Biochemist: Which surface does this antibody Fv cover on its target, a putative signal peptide protein from Oliverunavirus?
The target sequence is MKFIIALIIGVLYAGNVTAQNQYVSTDNYGGLVHQYIEAAEILEEFQTLVVFDKACVSACTIYLSTEYTFPKCMKKGTIFGFHKPRFTKDTKVKDQNYLDLMIRAMWNSYPQPIKDYLTIHGWPEGNKYTIMLDKDMEGVLPYC
The starting design is VH: EVQLQESGPSLVKPSQTLSLTCSVTGDSIENKIWSWIRKFPGNKLEYMGYIFMNDFTKYHPSLKSRISITRDTSKNQYYLQLNSVTTEDTATYYCASNNLDVWGAGTTVTVSS VL: DIVLTQSPATLSVTPGDSVSLSCRASQSIRRKLHWYQQKSHESPRLLIKYASKLESGIPSRFSGSGSGTDFTLSINSVETEDFGMYFCQQAKTRPFTFGGGTKLEIK

Modelled complex:
């Protein structure tokens, strides 16, 4: 599964009157942290409804940050996968101090139920994930 | 254009339940976040909580034991219930949209014997 | 909770003066700060979102600046309609919190 950033705005906002906008994140296995932060800032500015569908893994979980107030919901059966951020193959300068700051910031940004879950089940490095099922997320997100 | 309007009693006795209605026109309440805020004497504002789709709610921690926010999508209304009120609950109550860009006119509630 | 401290509590000015109102946050909220005006017997009105973004329909004499913990609302050449209360609000995380307000009053 390739990294997928799927920004589906139900209606384009380019100067036309549009219906309520939403963004559907389907089978999202993450990618570059800064790209997800940039996307989240856009979603925040427009207060776009974010719909999680099937999977939200790795950098996708940036959308769960308490620092973002855009409305969010999950489809039944959606899984959420958590691991620490890491350098990618394409990272030019591997600044470990910057990565450590990102890890700390990401942890601090998660809702408390997620922190509680990761404390019990682990927050792994590398290519492993701690998985929360939609059932585990019911105190964090409504179903759509 | 979205408009919000609060309604309910202006006087409530201590230990009773405060019940308010927010009527929303110009948009459906079904899939958006809708908030309650209050302003105490002395101009202190407090975000009380919100309701979202499928009746998902979040409340200010200090109110969690006595607040309830509900809705009726067929009437396009949402409601505040605050139990066991005291004189410290005397305030002007506002309903507001998700990003607090649209506010109702406010309704002043006095809690007094 | 994120505490917002507004200063001054009261600002007395003559129409035509230019003024600045301060809001300081207890921790960094980046640019996630909104400014509201509330006149007597009215509901709050959103003036500026995200520290500096002027809302549609708000006069250009209003502007906002700041990031992190220190924020300023500026009114260039105050008009008689501008007198009232001004509140800042952090939008970083729920529950949202508000500053204690600055009263802008005629001298």
């Amino acid at each position: 599964m390739k990294f997928i950033i799927a920004l589906i705005i139900g209606v384009l906002y380019a100067g036309n009157v549009t219906a309520q906008n939403q963004y559907v994140s389907t089978d999202n296995y993450g990618g570059l942290v800064h790209q997800y932060i940039e996307a989240a800032e856009i979603l925040e500015e427009f207060q776009t409804l974010v719909v999680f569908d099937k999977a939200c893994v790795s950098a996708c979980t940036i959308y769960l940050s308490t620092e973002y107030t855009f409305p969010k919901c999950m489809k039944k059966g959606t899984i959420f996968g958590f691991h620490k951020p890491r350098f990618t193959k394409d990272t030019k300068v591997k600044d470990q101090n910057y990565l450590d700051l990102m890890i700390r910031a990401m942890w601090n940004s998660y809702p408390q139920p997620i922190k509680d879950y990761l404390t019990i089940h682990g927050w792994p490095e590398g290519n492993k994930y701690t998985i929360m099922l939609d059932k585990d997320m019911e105190g964090v997100l409504p179903y759509c | 254009e979205v408009q919000l309007q609060e309604s309910g009693p202006s006087l409530v006795k201590p230990s009773q339940t405060l019940s308010l209605t927010c009527s929303v026109t110009g948009d459906s309440i079904e899939n958006k976040i809708w908030s309650w805020i209050r302003k105490f004497p002395g101009n202190k504002l407090e975000y009380m909580g919100y309701i979202f789709m499928n009746d998902f709610t979040k409340y200010h921690p200090s109110l969690k034991s006595r607040i309830s926010i509900t809705r009726d999508t067929s009437k396009n209304q949402y409601y505040l219930q605050l139990n066991s009120v005291t004189t410290e609950d005397t305030a002007t109550y506002y309903c507001a949209s998700n990003n607090l860009d649209v506010w109702g006119a406010g309704t002043t509630v006095t809690v007094s014997s | 909770d994120i505490v917002l401290t507004q200063s001054p509590a009261t600002l007395s000015v003559t129409p035509g003066d230019s003024v600045s109102l301060s809001c300081r946050a207890s921790q960094s909220i980046r640019r996630k700060l909104h400014w509201y005006q509330q006149k007597s017997h009215e509901s709050p009105r959103l003036l500026i979102k995200y520290a500096s973004k002027l809302e549609s329909g708000i006069p250009s004499r209003f502007s906002g600046s700041g990031s992190g913990t220190d924020f300023t609302l500026s009114i260039n050449s105050v008009e008689t309609e501008d007198f009232g209360m001004y509140f800042c609000q952090q939008a970083k995380t729920r529950p949202f919190t508000f500053g204690g307000g600055t009263k802008l009053e005629i001298k």

Structural biologist: It covers an acidic patch of Glu41, Glu44, Glu45 and Glu67, the nearby Gln47, Thr69 and Pro71, and the largely nonpolar tail from Val140 to Cys144. The light chain faces the glutamates and the heavy chain the tail. Antibody residues carry H: or L: and are numbered sequentially along each chain; unprefixed residues are the target's. All structures and binding effects here are computed, not measured.

Biochemist: The first variant combines H:Met53Ile, H:Lys58Glu and L:Lys92Ile. H:Met53 lies against Cys73, Pro142 and Cys144, H:Lys58 hydrogen-bonds to the Gly139 backbone, and L:Lys92 forms a salt bridge with Glu67. What happens?

Structural biologist: It is predicted to bind better and becomes the parent, the design that further changes build on. H:Ile53 keeps Pro142 and Cys144, H:Glu58 makes no lasting contact, and L:Ile92 rests against Glu67. The less flexible isoleucines may fit at a lower entropic cost, but no single change can take the credit.

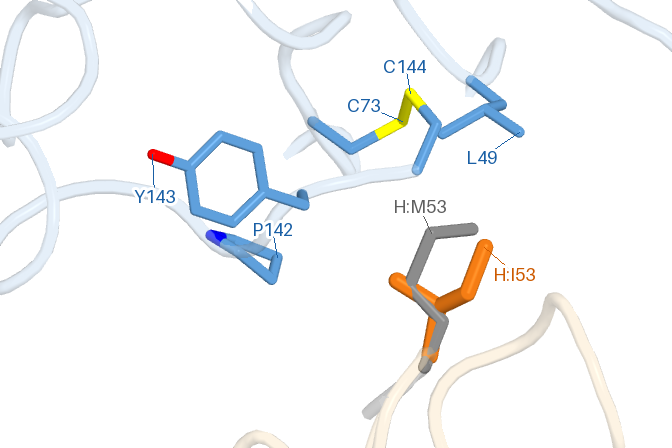
H:Met53Ile near Cys73, Pro142 and Cys144, with the old side chain gray, the new one orange and target residues blue. Here and below, any dashes link polar atoms that lie close in one sampled model; the text goes by what most predictions agree on, which may be fewer bonds.

Biochemist: What about H:Asn54Met, H:Phe56Tyr and L:Lys53Tyr? H:Asn54 hydrogen-bonds to the backbone of Tyr143 and Cys144, H:Phe56 covers Val140, Leu141 and Pro142, and L:Lys53 pairs with Glu45.

Structural biologist: That variant comes out far behind in the prediction, with no reliable placement on the target. Methionine lacks asparagine's hydrogen-bonding amide and tyrosine lacks lysine's charge, so either loss could matter.

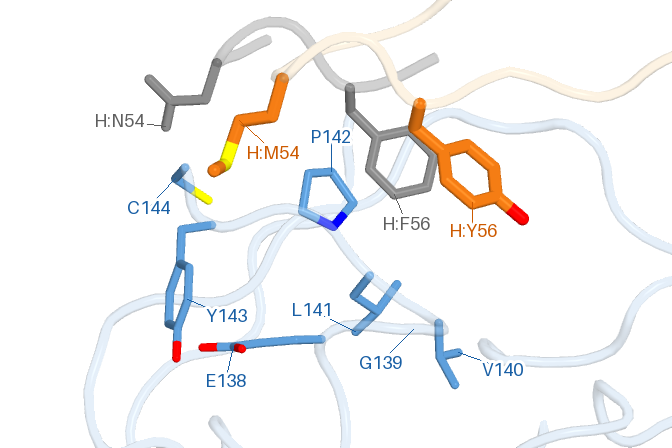
H:Phe56Tyr and H:Asn54Met beside target residues Glu138 to Cys144.

Biochemist: And H:Asn54Phe with H:Phe56Met, at those same positions along the tail?

Structural biologist: It is far inferior to the parent by the score, and its binding position is uncertain. Losing the amide, the flat ring over Pro142, or both may loosen the hold on the tail.

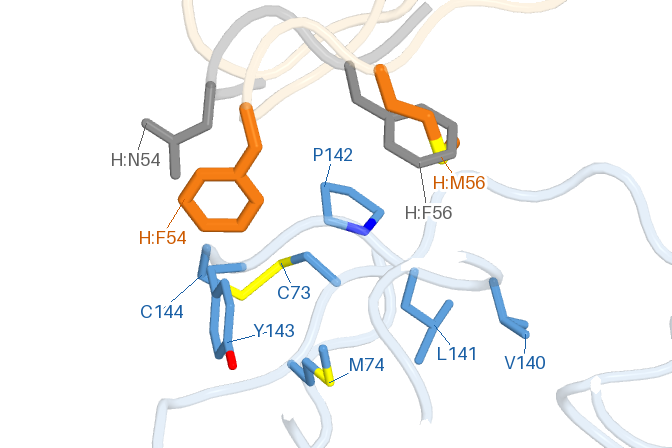
H:Asn54Phe and H:Phe56Met laid onto the parent's pose, near Val140 to Cys144.

Biochemist: H:Asn31, in CDR-H1, only grazes Leu49. What does H:Asn31Asp do?

Structural biologist: The variant is more likely to bind, by the model, and is the new parent. The aspartate is just as marginal against Leu49, so the contacts do not explain the gain.

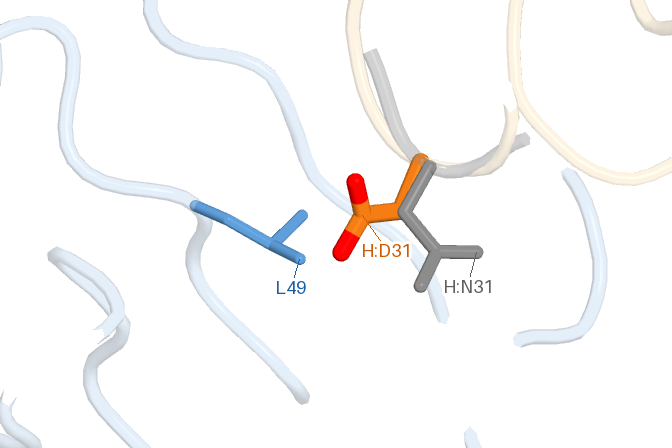
H:Asn31Asp beside Leu49.

Biochemist: In CDR-L3, L:Arg94 hydrogen-bonds to the Thr69 backbone. How does L:Arg94Ser fare?

Structural biologist: It is predicted to bind far worse, and the model cannot settle on a pose. Serine is probably too short to reach that backbone or fill the space arginine leaves.

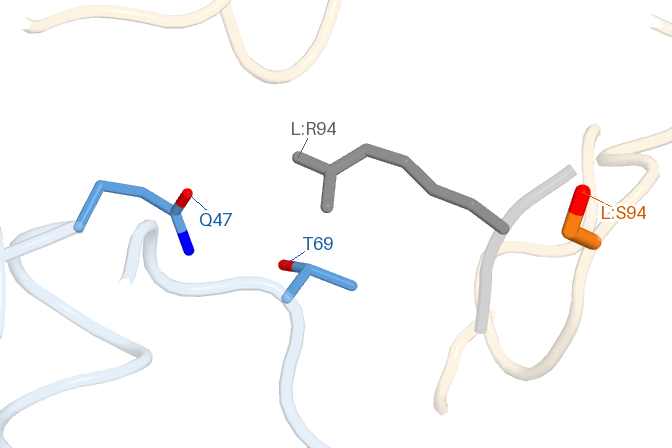
L:Arg94Ser with Gln47 and Thr69.

Biochemist: Its neighbor L:Thr93 hydrogen-bonds to the Thr66 backbone. What comes of L:Thr93Tyr?

Structural biologist: By the score, it is far inferior. The tyrosine lies against Glu67 and hydrogen-bonds to it, but the Thr66 bond goes, as does the bond from L:Arg94 to Thr69. The ring may shift the loop, costing its neighbor more than it gains itself.

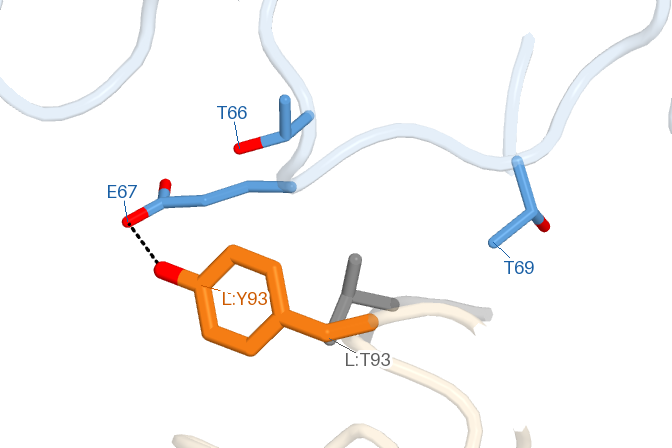
L:Thr93Tyr with Thr66, Glu67 and Thr69.

Biochemist: What about L:Ile92Asn, where the isoleucine rests against Glu67?

Structural biologist: It comes out behind in the prediction. Asparagine only brushes Thr66 and Glu67, and L:Thr93 loses its backbone bond, although L:Arg30 gains packing against Glu67. A glutamate has a hydrocarbon stem as well as a charge, and isoleucine probably covers that stem better.

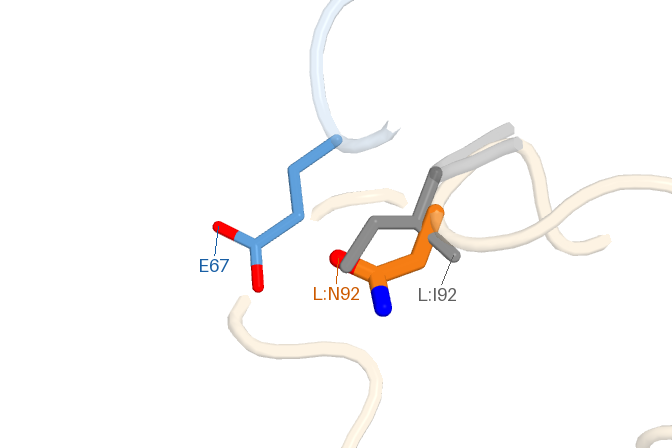
L:Ile92Asn beside Glu67.

Biochemist: Take H:Asn54Phe, H:Phe56His and L:Phe96Thr together. The old residues bond to the tail's backbone, cover Leu141 and Pro142, and sit against Thr69, respectively.

Structural biologist: This variant is far less likely to bind, by the model, and has no dependable pose. It removes the amide and swaps both phenyl rings for smaller, more polar groups, plausibly weakening the contacts of both chains.

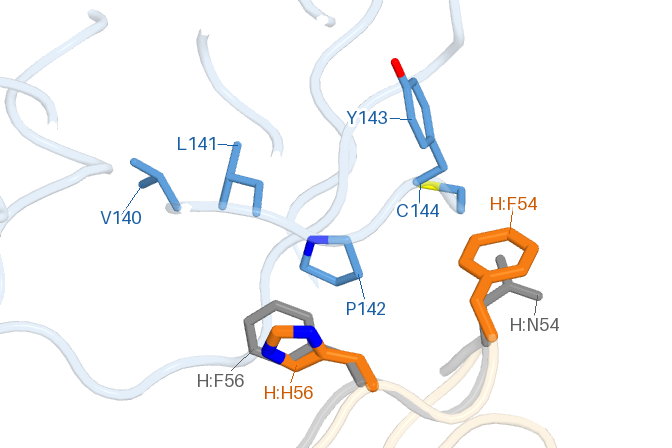
H:Phe56His and H:Asn54Phe laid onto the parent's pose, near Val140 to Cys144.

Biochemist: How about L:Tyr50Phe with L:Thr93Arg? L:Tyr50 touches Glu45 and hydrogen-bonds to the Glu44 backbone, while L:Thr93 has its bond to Thr66.

Structural biologist: The pair is superior by the score and is carried forward. L:Phe50 lies against Glu44 and Glu45, and L:Arg93 forms a salt bridge with Glu67. Neither old hydrogen bond seems essential. A flexible cation suits this acidic patch, and L:Arg94 keeps its bond this time, though the two changes cannot be weighed separately.

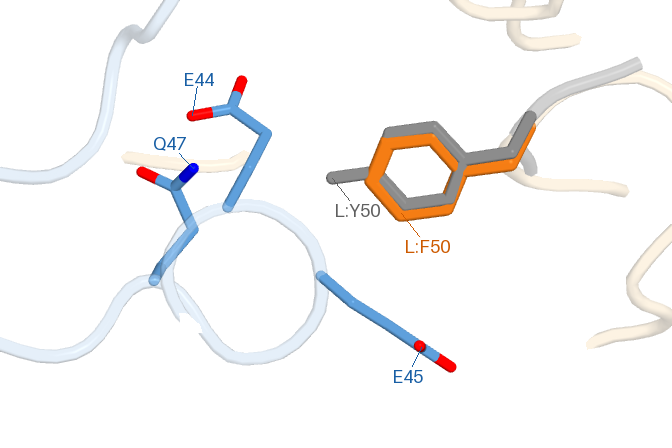
L:Tyr50Phe with Glu44, Glu45 and Gln47.

Biochemist: Now consider H:Asp31Ser, H:Ile33Val and H:Asn98Phe. H:Asp31 skims Leu49, H:Ile33 contacts Pro71, and H:Asn98 hydrogen-bonds to Gln47.

Structural biologist: The variant falls far behind in the prediction, with no trustworthy placement. It gives up the favored aspartate, trims the side chain against Pro71 and removes Gln47's hydrogen-bond partner. Any of these could contribute.

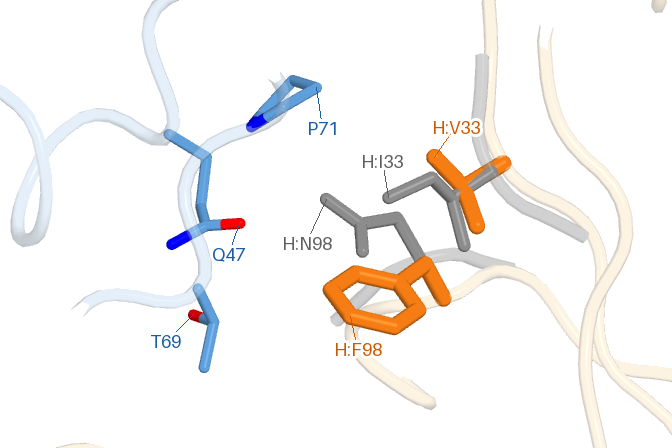
H:Asn98Phe and H:Ile33Val with Gln47, Thr69 and Pro71.

Biochemist: H:Asn99, in CDR-H3, also sits against Gln47. What is the result of H:Asn99Tyr?

Structural biologist: It is predicted to bind worse. Tyrosine still meets Gln47, but L:Phe50 loses contact with Glu44, suggesting that the larger ring disturbs the fit nearby.

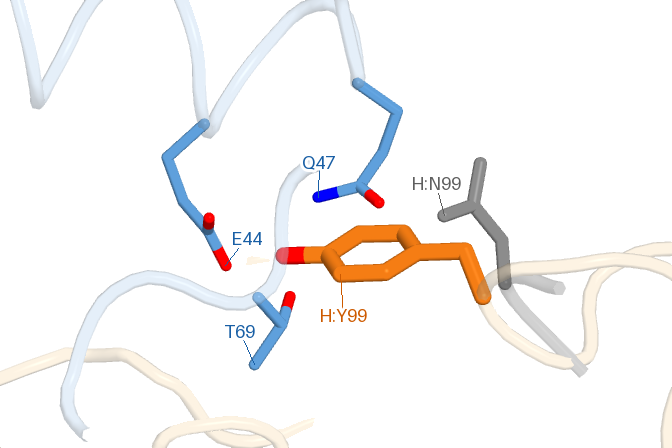
H:Asn99Tyr with Glu44, Gln47 and Thr69.

Biochemist: What does H:Phe56Tyr do alone, where the ring covers Val140, Leu141 and Pro142?

Structural biologist: It comes out about level in the prediction, so the parent stays. Tyrosine keeps that packing and adds a hydrogen bond to the Val140 backbone, while H:Phe52 gains contact with Leu49. The new bond may merely replace one to water. This tolerance suggests that H:Asn54Met or L:Lys53Tyr caused the earlier setback, although the parent differed then.

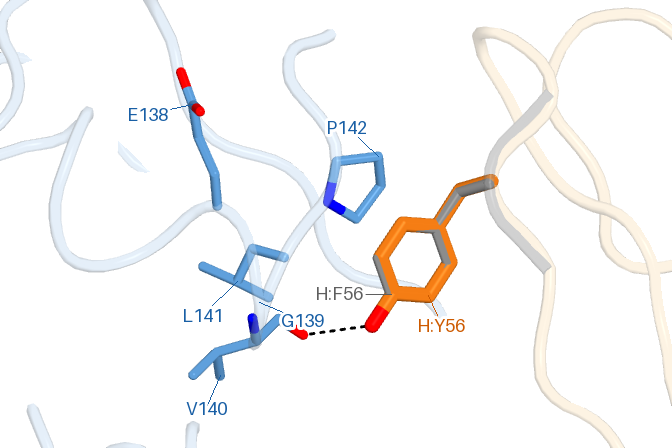
H:Phe56Tyr beside Glu138 to Pro142.

Biochemist: Suppose we combine H:Ile33Leu, H:Asn54Val and H:Phe56Ser, changing the contact with Pro71, the bonds to the tail's backbone and the ring over Pro142?

Structural biologist: By the model, that is far less likely to bind, and no clear pose emerges. Valine's side chain cannot hydrogen-bond and serine covers little surface, which probably undermines the tail contacts. The leucine's own effect is unknown.

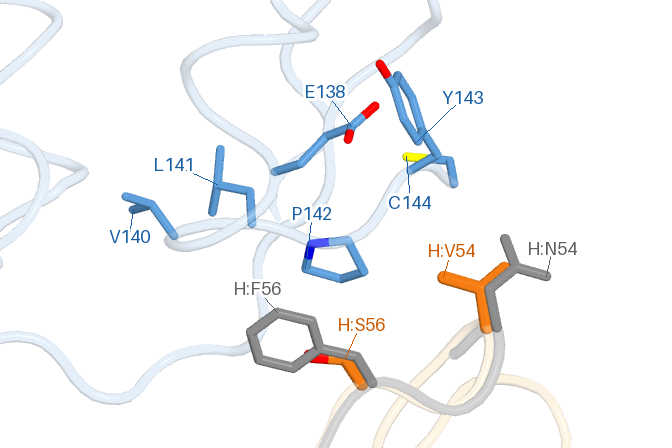
H:Phe56Ser and H:Asn54Val laid onto the parent's pose, near Val140 to Cys144.

Biochemist: And L:Lys53Arg, L:Ile92Lys and L:Arg94Tyr? The parent's residues pair with Glu45, rest against Glu67 and bond to the Thr69 backbone, respectively.

Structural biologist: The combination is inferior by the score. L:Arg53 keeps the Glu45 salt bridge, L:Lys92 forms one with Glu67, and L:Tyr94 touches Thr69 without the hydrogen bond. L:Arg30 and L:Arg93 lose their bridges to Glu67, and L:Lys32 trades its bridge to Glu41 for a bond to the Glu67 backbone. The added lysine may compete with neighboring cations, though losing L:Arg94 could matter as much.

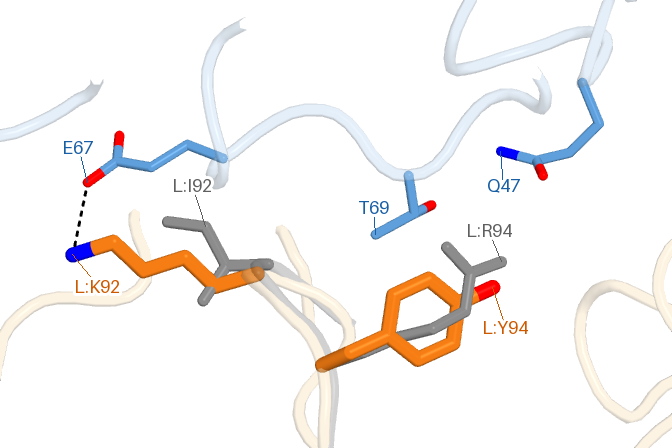
L:Ile92Lys and L:Arg94Tyr with Gln47, Glu67 and Thr69.

Biochemist: What about H:Phe52Leu, H:Ile53Leu and H:Phe56Met? All three old residues meet Pro142. H:Phe52 also touches Pro71 and Lys72, H:Ile53 reaches Cys144, and H:Phe56 covers Val140 and Leu141.

Structural biologist: Predicted binding is far worse, and the model cannot place the antibody with confidence. The replacements are all hydrophobic, so shape probably matters: aromatic faces stack well against proline, and both rings are gone.

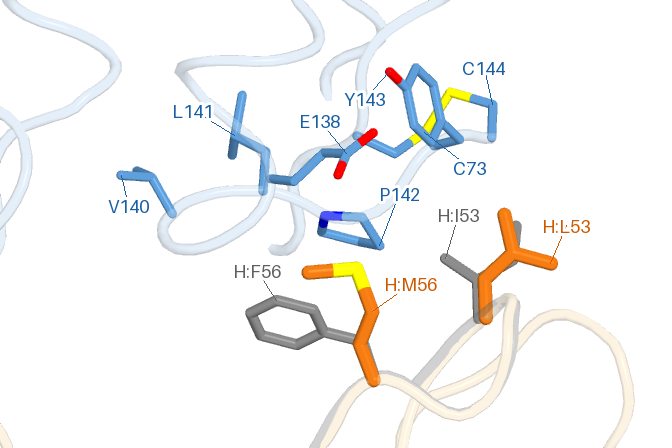
H:Ile53Leu and H:Phe56Met laid onto the parent's pose, near Cys73 and Val140 to Cys144.

Biochemist: How does H:Phe56Leu with L:Lys32Ala fare? The phenylalanine spans Val140 to Pro142, and the lysine forms a salt bridge with Glu41.

Structural biologist: It ends up far behind in the prediction, without a well-defined pose. Leucine offers no flat ring and alanine no charge, and either loss might be responsible.

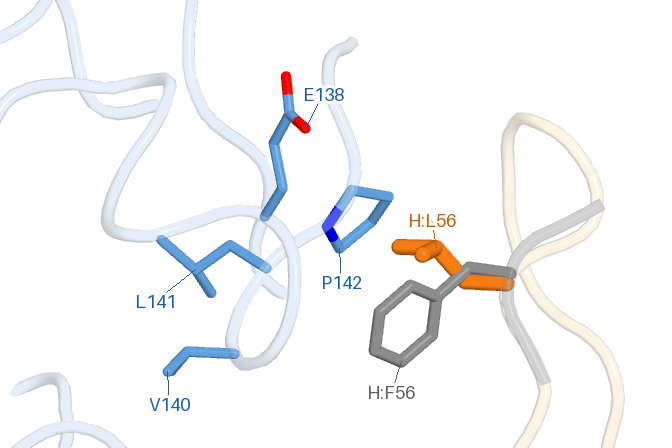
H:Phe56Leu with Glu138, Val140, Leu141 and Pro142.

Biochemist: Which design is best overall?

Structural biologist: The one carrying H:Asn31Asp, H:Met53Ile, H:Lys58Glu, L:Tyr50Phe, L:Lys92Ile and L:Thr93Arg. It is predicted to bind far better than the starting design, and its interface is modelled with confidence.
Its sequence is VH: EVQLQESGPSLVKPSQTLSLTCSVTGDSIEDKIWSWIRKFPGNKLEYMGYIFINDFTEYHPSLKSRISITRDTSKNQYYLQLNSVTTEDTATYYCASNNLDVWGAGTTVTVSS VL: DIVLTQSPATLSVTPGDSVSLSCRASQSIRRKLHWYQQKSHESPRLLIKFASKLESGIPSRFSGSGSGTDFTLSINSVETEDFGMYFCQQAIRRPFTFGGGTKLEIK

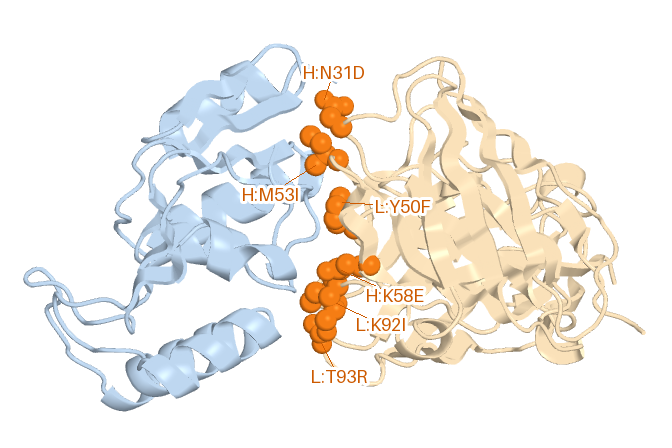
The whole final complex, with the target pale blue, the binder pale orange and side chains that differ from the start as orange spheres.

Biochemist: So what does this target want from a binder?

Structural biologist: Around Pro71 and the tail, the predictions favor H:Ile33, H:Phe52, H:Ile53 and phenylalanine or tyrosine at H:56, with H:Asn54 bonding to the backbone of Tyr143 and Cys144. Much of that evidence comes from combined changes, so individual contributions remain uncertain. Gln47 is met by the compact amides of H:Asn98 and H:Asn99, and aspartate is favored at H:31 for unclear reasons.

At the acidic patch, they favor cations at L:30, L:32, L:53 and L:93, alongside nonpolar packing from L:Phe50 and L:Ile92. Thr69 is best served by L:Arg94 reaching its backbone, with L:Phe96 beside it.

They argue against serine at L:94, asparagine at L:92, and tyrosine at L:93 or H:99. Less directly, they warn against replacing H:Asn54, giving up the rings at H:52 and H:56, or crowding more positive charge around Glu67.